# A nanobody against a bacterial NIPSNAP protein, swap by swap

The target was a bacterial NIPSNAP domain-containing protein.

Target sequence: MIYELREYRIKPGCLQEFVRFMDEELLPFQASKGVTVVGSFTVPQDPSRYVWIRAFANERERERICQAVYGSSEWEERFGPKCDELMEAQGLQVSLLEPTPGSRLQ

Starting nanobody, numbered sequentially along the chain: QVQLQESGGGLVQAGGSLRLSCAASGRDFSLFVMGWFRQAPGKEREFVAAISSSGGRTYDADSVKGRFAISRDNAKNTVYLQMNSLKPEDTAVYYCAAVYEGGNPRKREYFNYWGQGTQVTVSS

Predicted complex (target, then binder):
Amino acid sequence: MIYELREYRIKPGCLQEFVRFMDEELLPFQASKGVTVVGSFTVPQDPSRYVWIRAFANERERERICQAVYGSSEWEERFGPKCDELMEAQGLQVSLLEPTPGSRLQ
Amino acid sequence: QVQLQESGGGLVQAGGSLRLSCAASGRDFSLFVMGWFRQAPGKEREFVAAISSSGGRTYDADSVKGRFAISRDNAKNTVYLQMNSLKPEDTAVYYCAAVYEGGNPRKREYFNYWGQGTQVTVSS
Repeated sequence: MIYELREYRIKPGCLQEFVRFMDEELLPFQASKGVTVVGSFTVPQDPSRYVWIRAFANERERERICQAVYGSSEWEERFGPKCDELMEAQGLQVSLLEPTPGSRLQ
Repeated sequence: QVQLQESGGGLVQAGGSLRLSCAASGRDFSLFVMGWFRQAPGKEREFVAAISSSGGRTYDADSVKGRFAISRDNAKNTVYLQMNSLKPEDTAVYYCAAVYEGGNPRKREYFNYWGQGTQVTVSS
């Protein structure tokens, strides 16, 4: 499995709305294209941060699935614009993760 | 982590053409939105063009629409900016930039990775 850690900065006062949007709309949409949603999180002492992890079977599937998500009309017309409305421009971070031998996620 | 290296800048007469290239090293080029930004002396860095990770969508600033074309070759990990009908006001340092999908490709603040820039000078 290939894992991505995704970290976002959320505009002041928008965290609850962003969490609802992610839980009810965007993450289900990504899952419908083949993304495995591992988990989604807020940071209790920092209401400006949202963190989530997604997974893919391999690099080829990661490329195929990401093209299906971000190449969609739903992304361009609805999901991308909503992210832009609620997220700060600065602070988007994506990191690739590999499981350690002892990780329960393999 | 991706490193970006621009090339193809130089001095050109008004009405002329240049093609900028940006070579990416590292992983995930096919997953990045790629962009070109420019900065003229005394001005803020401004959006020029961007292209989606698949190459299926392009975005152009109004000031360059019809004159500049962004393209990409994912097999070569390279993005291009074809600049035609150049004007003296196109004189700037041009920067290649990259970010994973998920943001607004016209906003410089979304881009995480930047090249060092290449100078384009258009003489009248």

Every structure and binding effect here was predicted by a model, and none is an experimental finding.

## CDR3 across the target's strands and loop

Our first mutant was G102D, in the binder's CDR3, where the glycine had only grazed the target's R6, Y70, W75, C83 and M87. Predicted binding after G102D was about the same. The aspartate formed a salt bridge with the target's R6, hydrogen-bonded to Y8 and lay against Y8 and L92. Perhaps the cost of stripping water from a carboxylate cancelled those gains. The starting design remained the incumbent, our best so far.

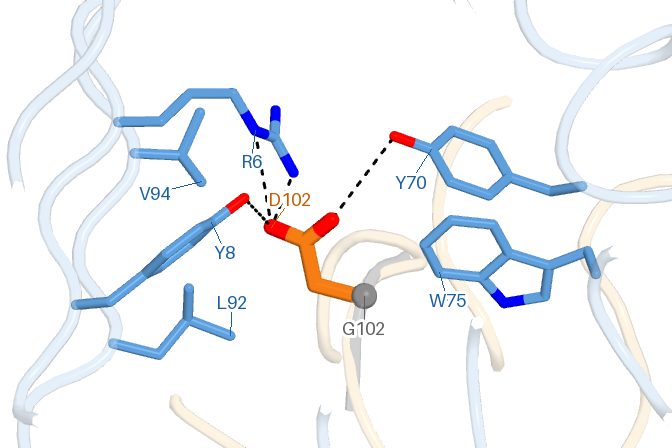
G102D near the target's R6, Y8, Y70, W75, L92 and V94, with the old side chain gray, the new one orange and target residues blue. Dashes in these pictures mark polar contacts in a single prediction; the description keeps to bonds found in a majority of the models.

Further along CDR3 came E109Y, replacing a glutamate that rested on the target's loop residue A89. The short version for E109Y: likely worse binding. The tyrosine still met A89 and added a backbone hydrogen bond with the target's Q90, but the pose shifted. The binder's R57 reached target G71, while its R27 lost target E59, R62 and L96. The ring may have fitted only by moving the whole nanobody, and the swap was dropped.

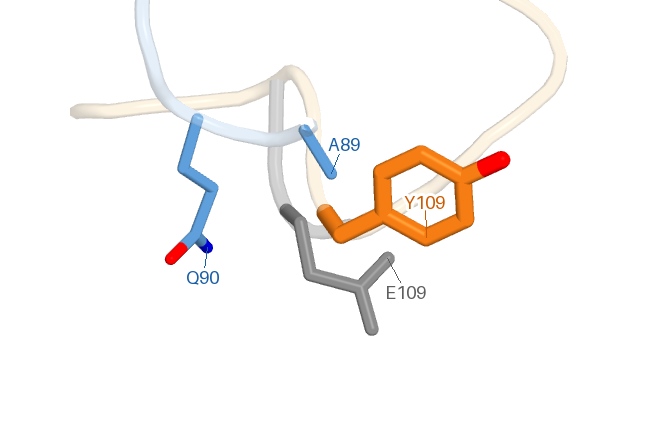
E109Y beside the target's A89 and Q90.

The next mutant paired two CDR3 swaps, E101S and K107V. E101 had made a backbone hydrogen bond with the target's R6 and leaned on Y70, while K107 had a salt bridge to the target's D84. I'd call this pair a predicted loser for binding the target. The serine kept the glutamate's contacts, but the valine merely brushed target A89. The lost salt bridge was the obvious suspect, though neither swap was tested alone, and neither was kept.

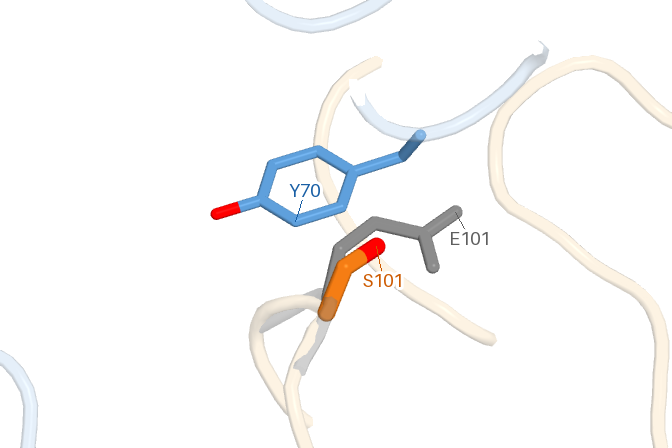
E101S beside the target's Y70.

## CDR1, CDR2 and the helical face

Over in CDR1, L31D replaced a leucine lying against the target's helix at R62, E63 and C66. With L31D, the binder's modelled hold on the target was essentially unchanged. The aspartate paired with target R62 but also sat near the like-charged E59, so attraction and repulsion may have balanced. Elsewhere, the binder's R57 and K107 settled against target G71 and D84 respectively, and its R27 lost its contacts. The incumbent stayed.

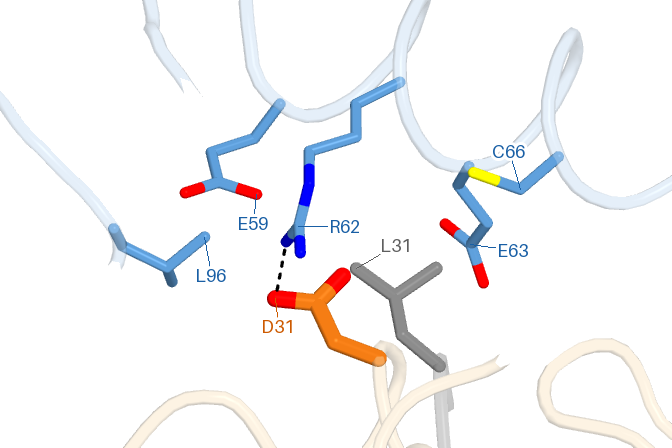
L31D among the target's E59, R62, E63, C66 and L96.

Then came R57D in CDR2, together with Y100F in CDR3. R57 had lain against the target's E76 in a salt bridge, and Y100 had rested on the strand residue V94. Modelling the pair suggested unchanged binding to the target. In a shifted pose, the binder's D57 and S54 hydrogen-bonded to target Q67, F100 still covered V94, and R27 again let go. The new hydrogen bonds may have made up for the lost salt bridges. Neither swap was carried forward.

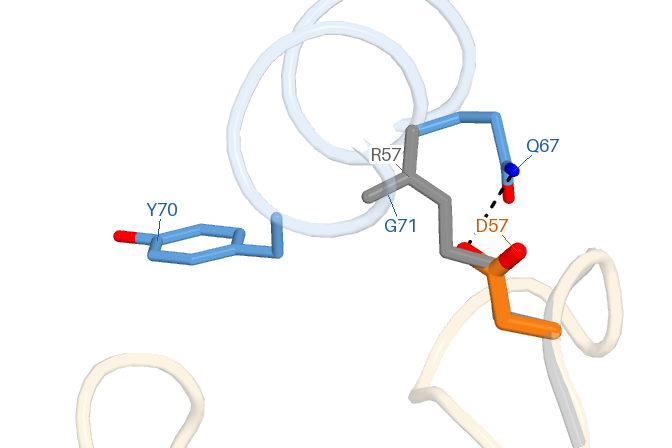
R57D near the target's Q67, Y70 and G71, with the old binder laid onto the new pose.

## Around the target's L92, R62 and Y70

N112D changed a CDR3 asparagine that lightly touched the target's L92 and Q93. Within the binder, this change decreased its predicted affinity for the target. The aspartate only skimmed L92, and the binder's R27 moved away from target R62 and L96. A likely explanation was that a negative charge had been brought to the interface without a partner. We kept the asparagine.

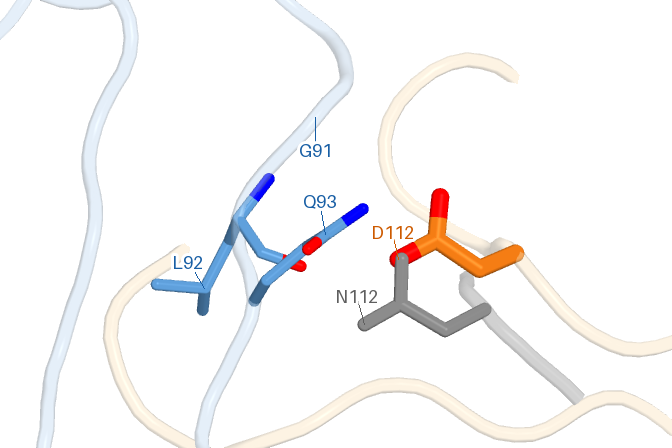
N112D near the target's G91, L92 and Q93.

Y100F appeared again, now with E101H. In the incumbent, remember, Y100 sat on the target's V94, and E101 met R6 and Y70. Computed binding after these swaps was far weaker. The model could not place the mutant reliably, so there were no contacts to interpret. Since Y100F had been tolerated in another pairing, I suspected the histidine, although this mutant could not separate the two. The incumbent stood.

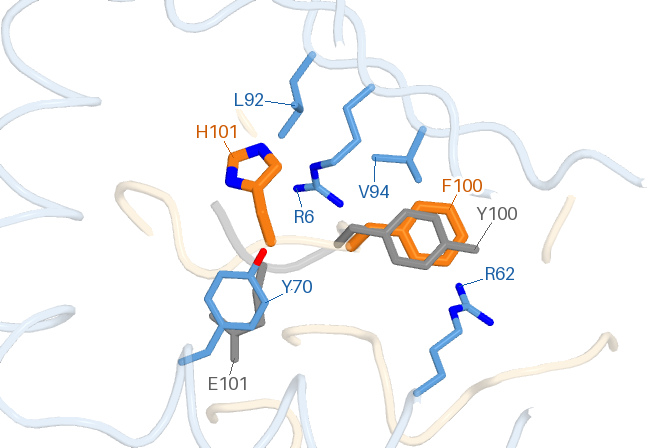
E101H and Y100F near the target's R6, R62, Y70, L92 and V94, with the mutant laid onto the earlier design's pose.

Back in CDR1, L31Q replaced the leucine that touched the target's R62, E63 and C66. In short, L31Q likely made no difference to binding. The glutamine retained only R62, and the binder's R27 lost its salt bridge to target E59. With leucine, aspartate and glutamine all faring alike, this position seemed undemanding, and the leucine stayed.

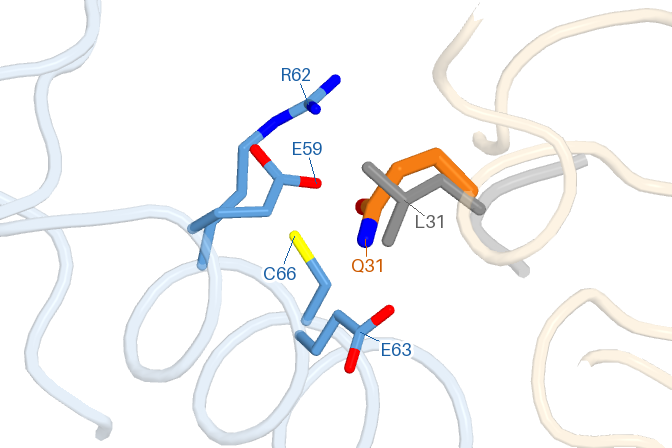
L31Q near the target's E59, R62, E63 and C66.

E101F was a single swap of the CDR3 glutamate that lay against the target's Y70 and bonded through the backbone with R6. I'd call E101F a heavy loser for predicted binding. No trustworthy complex emerged, and it was set aside. Serine had preserved the local contacts here, whereas both mutants with a ring left the pose uncertain. My inference was that there was little room for a bulky, rigid side chain.

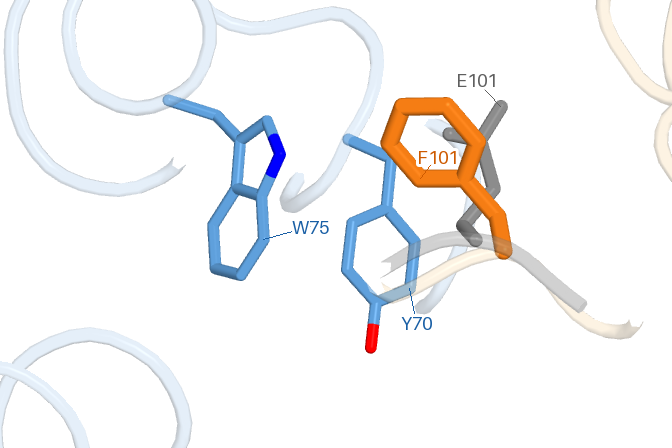
E101F near the target's Y70 and W75.

## The target's L92 backbone and the helical flank

The next mutant combined D28N in CDR1 with N112Q in CDR3. D28 had formed a salt bridge with the target's R62 while sitting near the like-charged E59, and N112 had just grazed L92 and Q93. With these swaps, the binder's predicted hold on the target tightened, and the mutant became the incumbent.

The pose shifted. Q112 hydrogen-bonded to the backbone of target L92, and N28 brushed target L96. The binder's S30 gained a backbone hydrogen bond with target R62, its R106 a salt bridge with E76, and its Y110 a contact with D84, while R27 lost its partners. Glutamine's extra methylene may have supplied the reach that asparagine lacked, but the credit belonged to the pair.

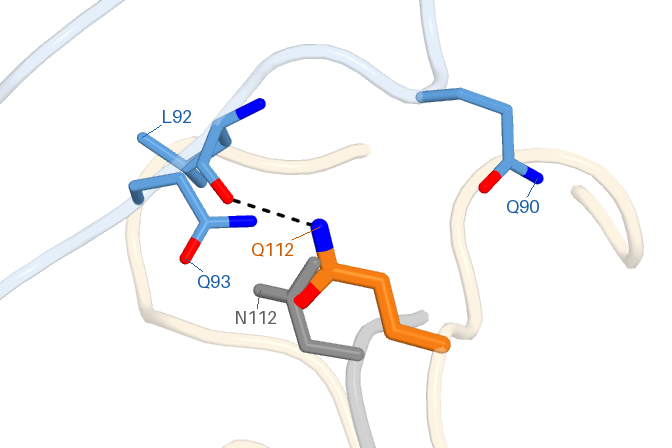
N112Q beside the target's Q90, L92 and Q93.

On that new incumbent, Q112A removed the amide that bonded to the target's L92 backbone. The calculation for Q112A suggested poorer binding to the target. Alanine made no lasting contact, which supported the idea that the glutamine contributed in its own right, probably through that hydrogen bond. Q112 stayed.

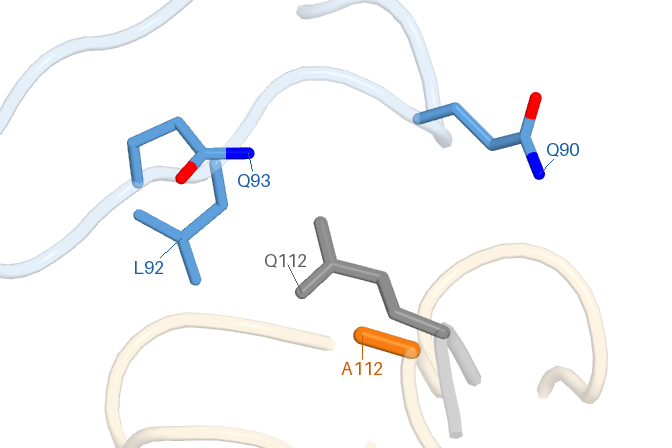
Q112A near the target's Q90, L92 and Q93.

In CDR2, R57I replaced an arginine that by now lay on the target's G71 and formed a salt bridge with E76. This change did not appreciably alter the binder's predicted affinity. Isoleucine nestled against target Q67, Y70 and G71, apparently trading an exposed ion pair for packing of similar value. The incumbent kept its arginine.

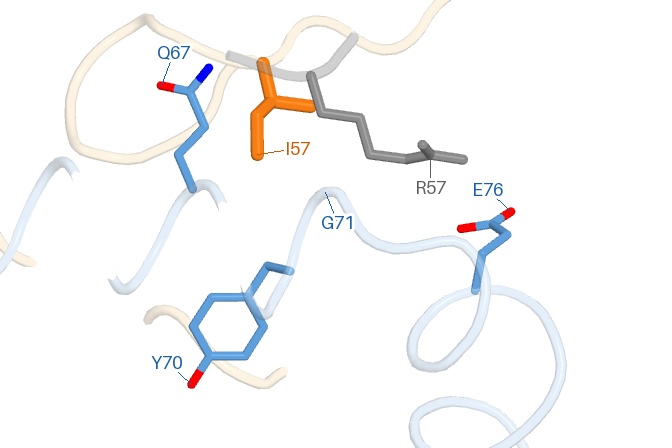
R57I among the target's Q67, Y70, G71 and E76.

Q112D put a carboxylate in place of the binder's amide that reached the target's L92 backbone. Binding after Q112D was predicted to be much weaker. The aspartate found no stable partner, and the binder's S30 lost its bond to target R62. Aspartate is shorter than glutamine and cannot donate a hydrogen bond from its charged side chain. That, plus an unpaired charge, could explain why it fell further than alanine. It was discarded.

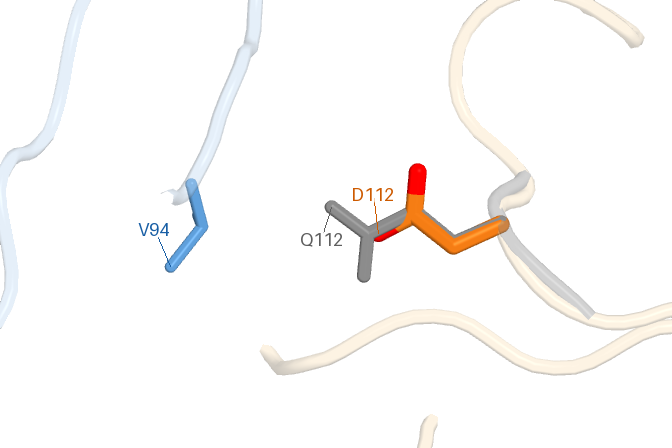
Q112D near the target's V94, with the old binder laid onto the new pose.

Another mutant joined N28S to Q112D, altering the binder's light touch on target L96 along with its bond to the L92 backbone. The short version: likely far worse binding. S28 hydrogen-bonded to the target's E59, but D112 again held nothing steadily. Q112D alone had caused a large drop, so the serine evidently offered no rescue, and the incumbent remained.

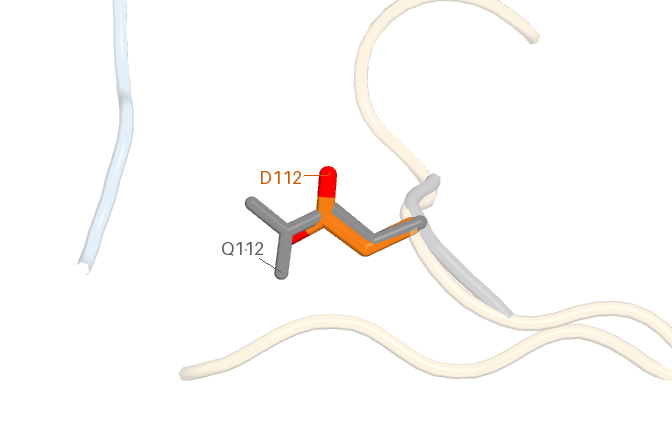
Q112D with the old binder laid onto the new pose, and no target residue close enough to be drawn.

## The target's D84 and the adjoining loop

Y110F removed the hydroxyl from a CDR3 tyrosine that hydrogen-bonded to the target's D84 and rested against D84 and A89. I'd call Y110F a predicted winner for binding, and it became the incumbent. The ring kept its packing, while the binder's F111 gained a backbone hydrogen bond with target Q90 and its Q112 also settled against Q90. The binder's L31 left target R62. Without the hydroxyl's tether, this stretch of CDR3 may have been free to sit closer to the target's loop.

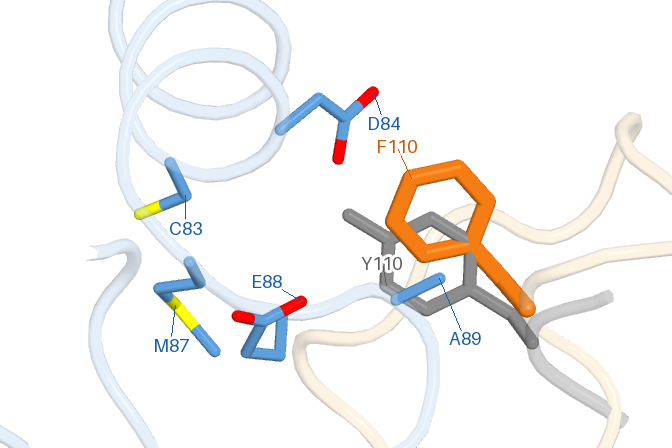
Y110F beside the target's C83, D84, M87, E88 and A89.

Next, N28S was paired with F110Y. The binder's N28 had been skimming target L96, and F110 lay on D84 and A89. With this pair, the modelled hold on the target loosened. S28 still skimmed L96, and Y110 regained its hydrogen bond to D84. But the binder's F111 and Q112 lost their contacts with target Q90, and its R57 came off Y70. This largely mirrored the previous mutant, pointing to the hydroxyl, though the serine could have contributed. We kept N28 and F110.

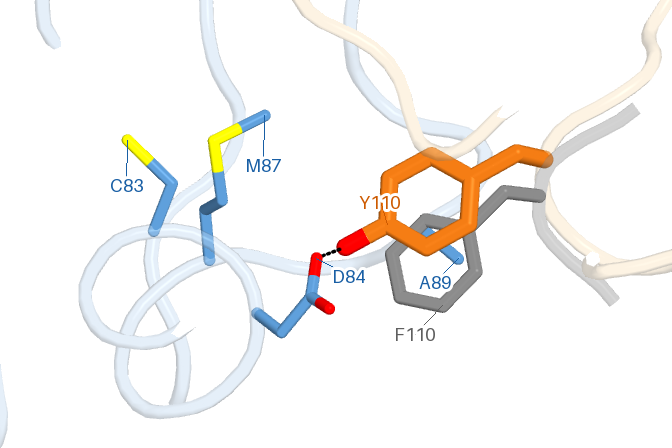
F110Y beside the target's C83, D84, M87 and A89.

G103R put a long, charged side chain on a CDR3 glycine that had only brushed the target's L92. The prediction for G103R suggested better binding to the target, and it took over as the incumbent. The arginine formed a salt bridge with target D84, lay along M87 and L92, and hydrogen-bonded to the backbone of E88 and A89. The binder's G102 gained a backbone hydrogen bond with target W75, and its Q112 added a bond to the G91 backbone and packed against L92.

In exchange, the binder's N104 lost its bond to target D84, and its R106 lost the bridge to E76. Arginine seemed to suit this site along its whole length, with a hydrocarbon stem for the nonpolar residues and a charged tip for the acid and the backbone carbonyls.

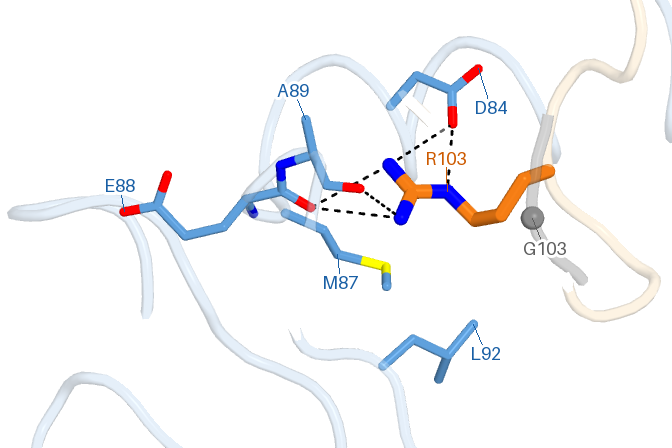
G103R among the target's D84, M87, E88, A89 and L92.

## The complex as a whole

That mutant was the overall best, carrying D28N, G103R, Y110F and N112Q. Its predicted binding was far better than the starting design's, and its interface was modelled with confidence.

Final sequence: QVQLQESGGGLVQAGGSLRLSCAASGRNFSLFVMGWFRQAPGKEREFVAAISSSGGRTYDADSVKGRFAISRDNAKNTVYLQMNSLKPEDTAVYYCAAVYEGRNPRKREFFQYWGQGTQVTVSS

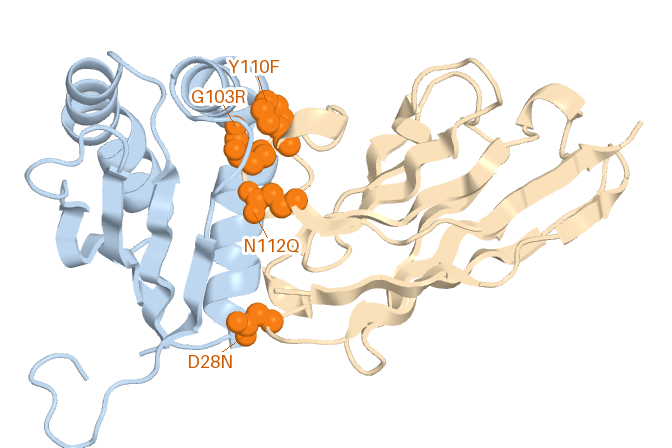
The whole final complex, with the target pale blue, the binder pale orange and the side chains that differ from the start as orange spheres.

So what did this target want? The predictions favored a CDR3 fitted closely to the target's D84 and its loop from M87 to L92, with hydrogen bonds to that loop's backbone. On the binder, that meant arginine at 103, a ring without a hydroxyl at 110, and glutamine's long, neutral amide at 112. The binder's Y100 covered the target's L92 to V94, and its E101 lay against Y70. Binder positions 31 and 57 tolerated quite different side chains, and the salt bridges of R27 and D28 appeared dispensable.

The predictions argued against aspartate or alanine at binder position 112, rings at 101 and tyrosine at 109. They also gave little reward for a new salt bridge as such, favoring side chains whose length, packing and hydrogen bonding suited the site together.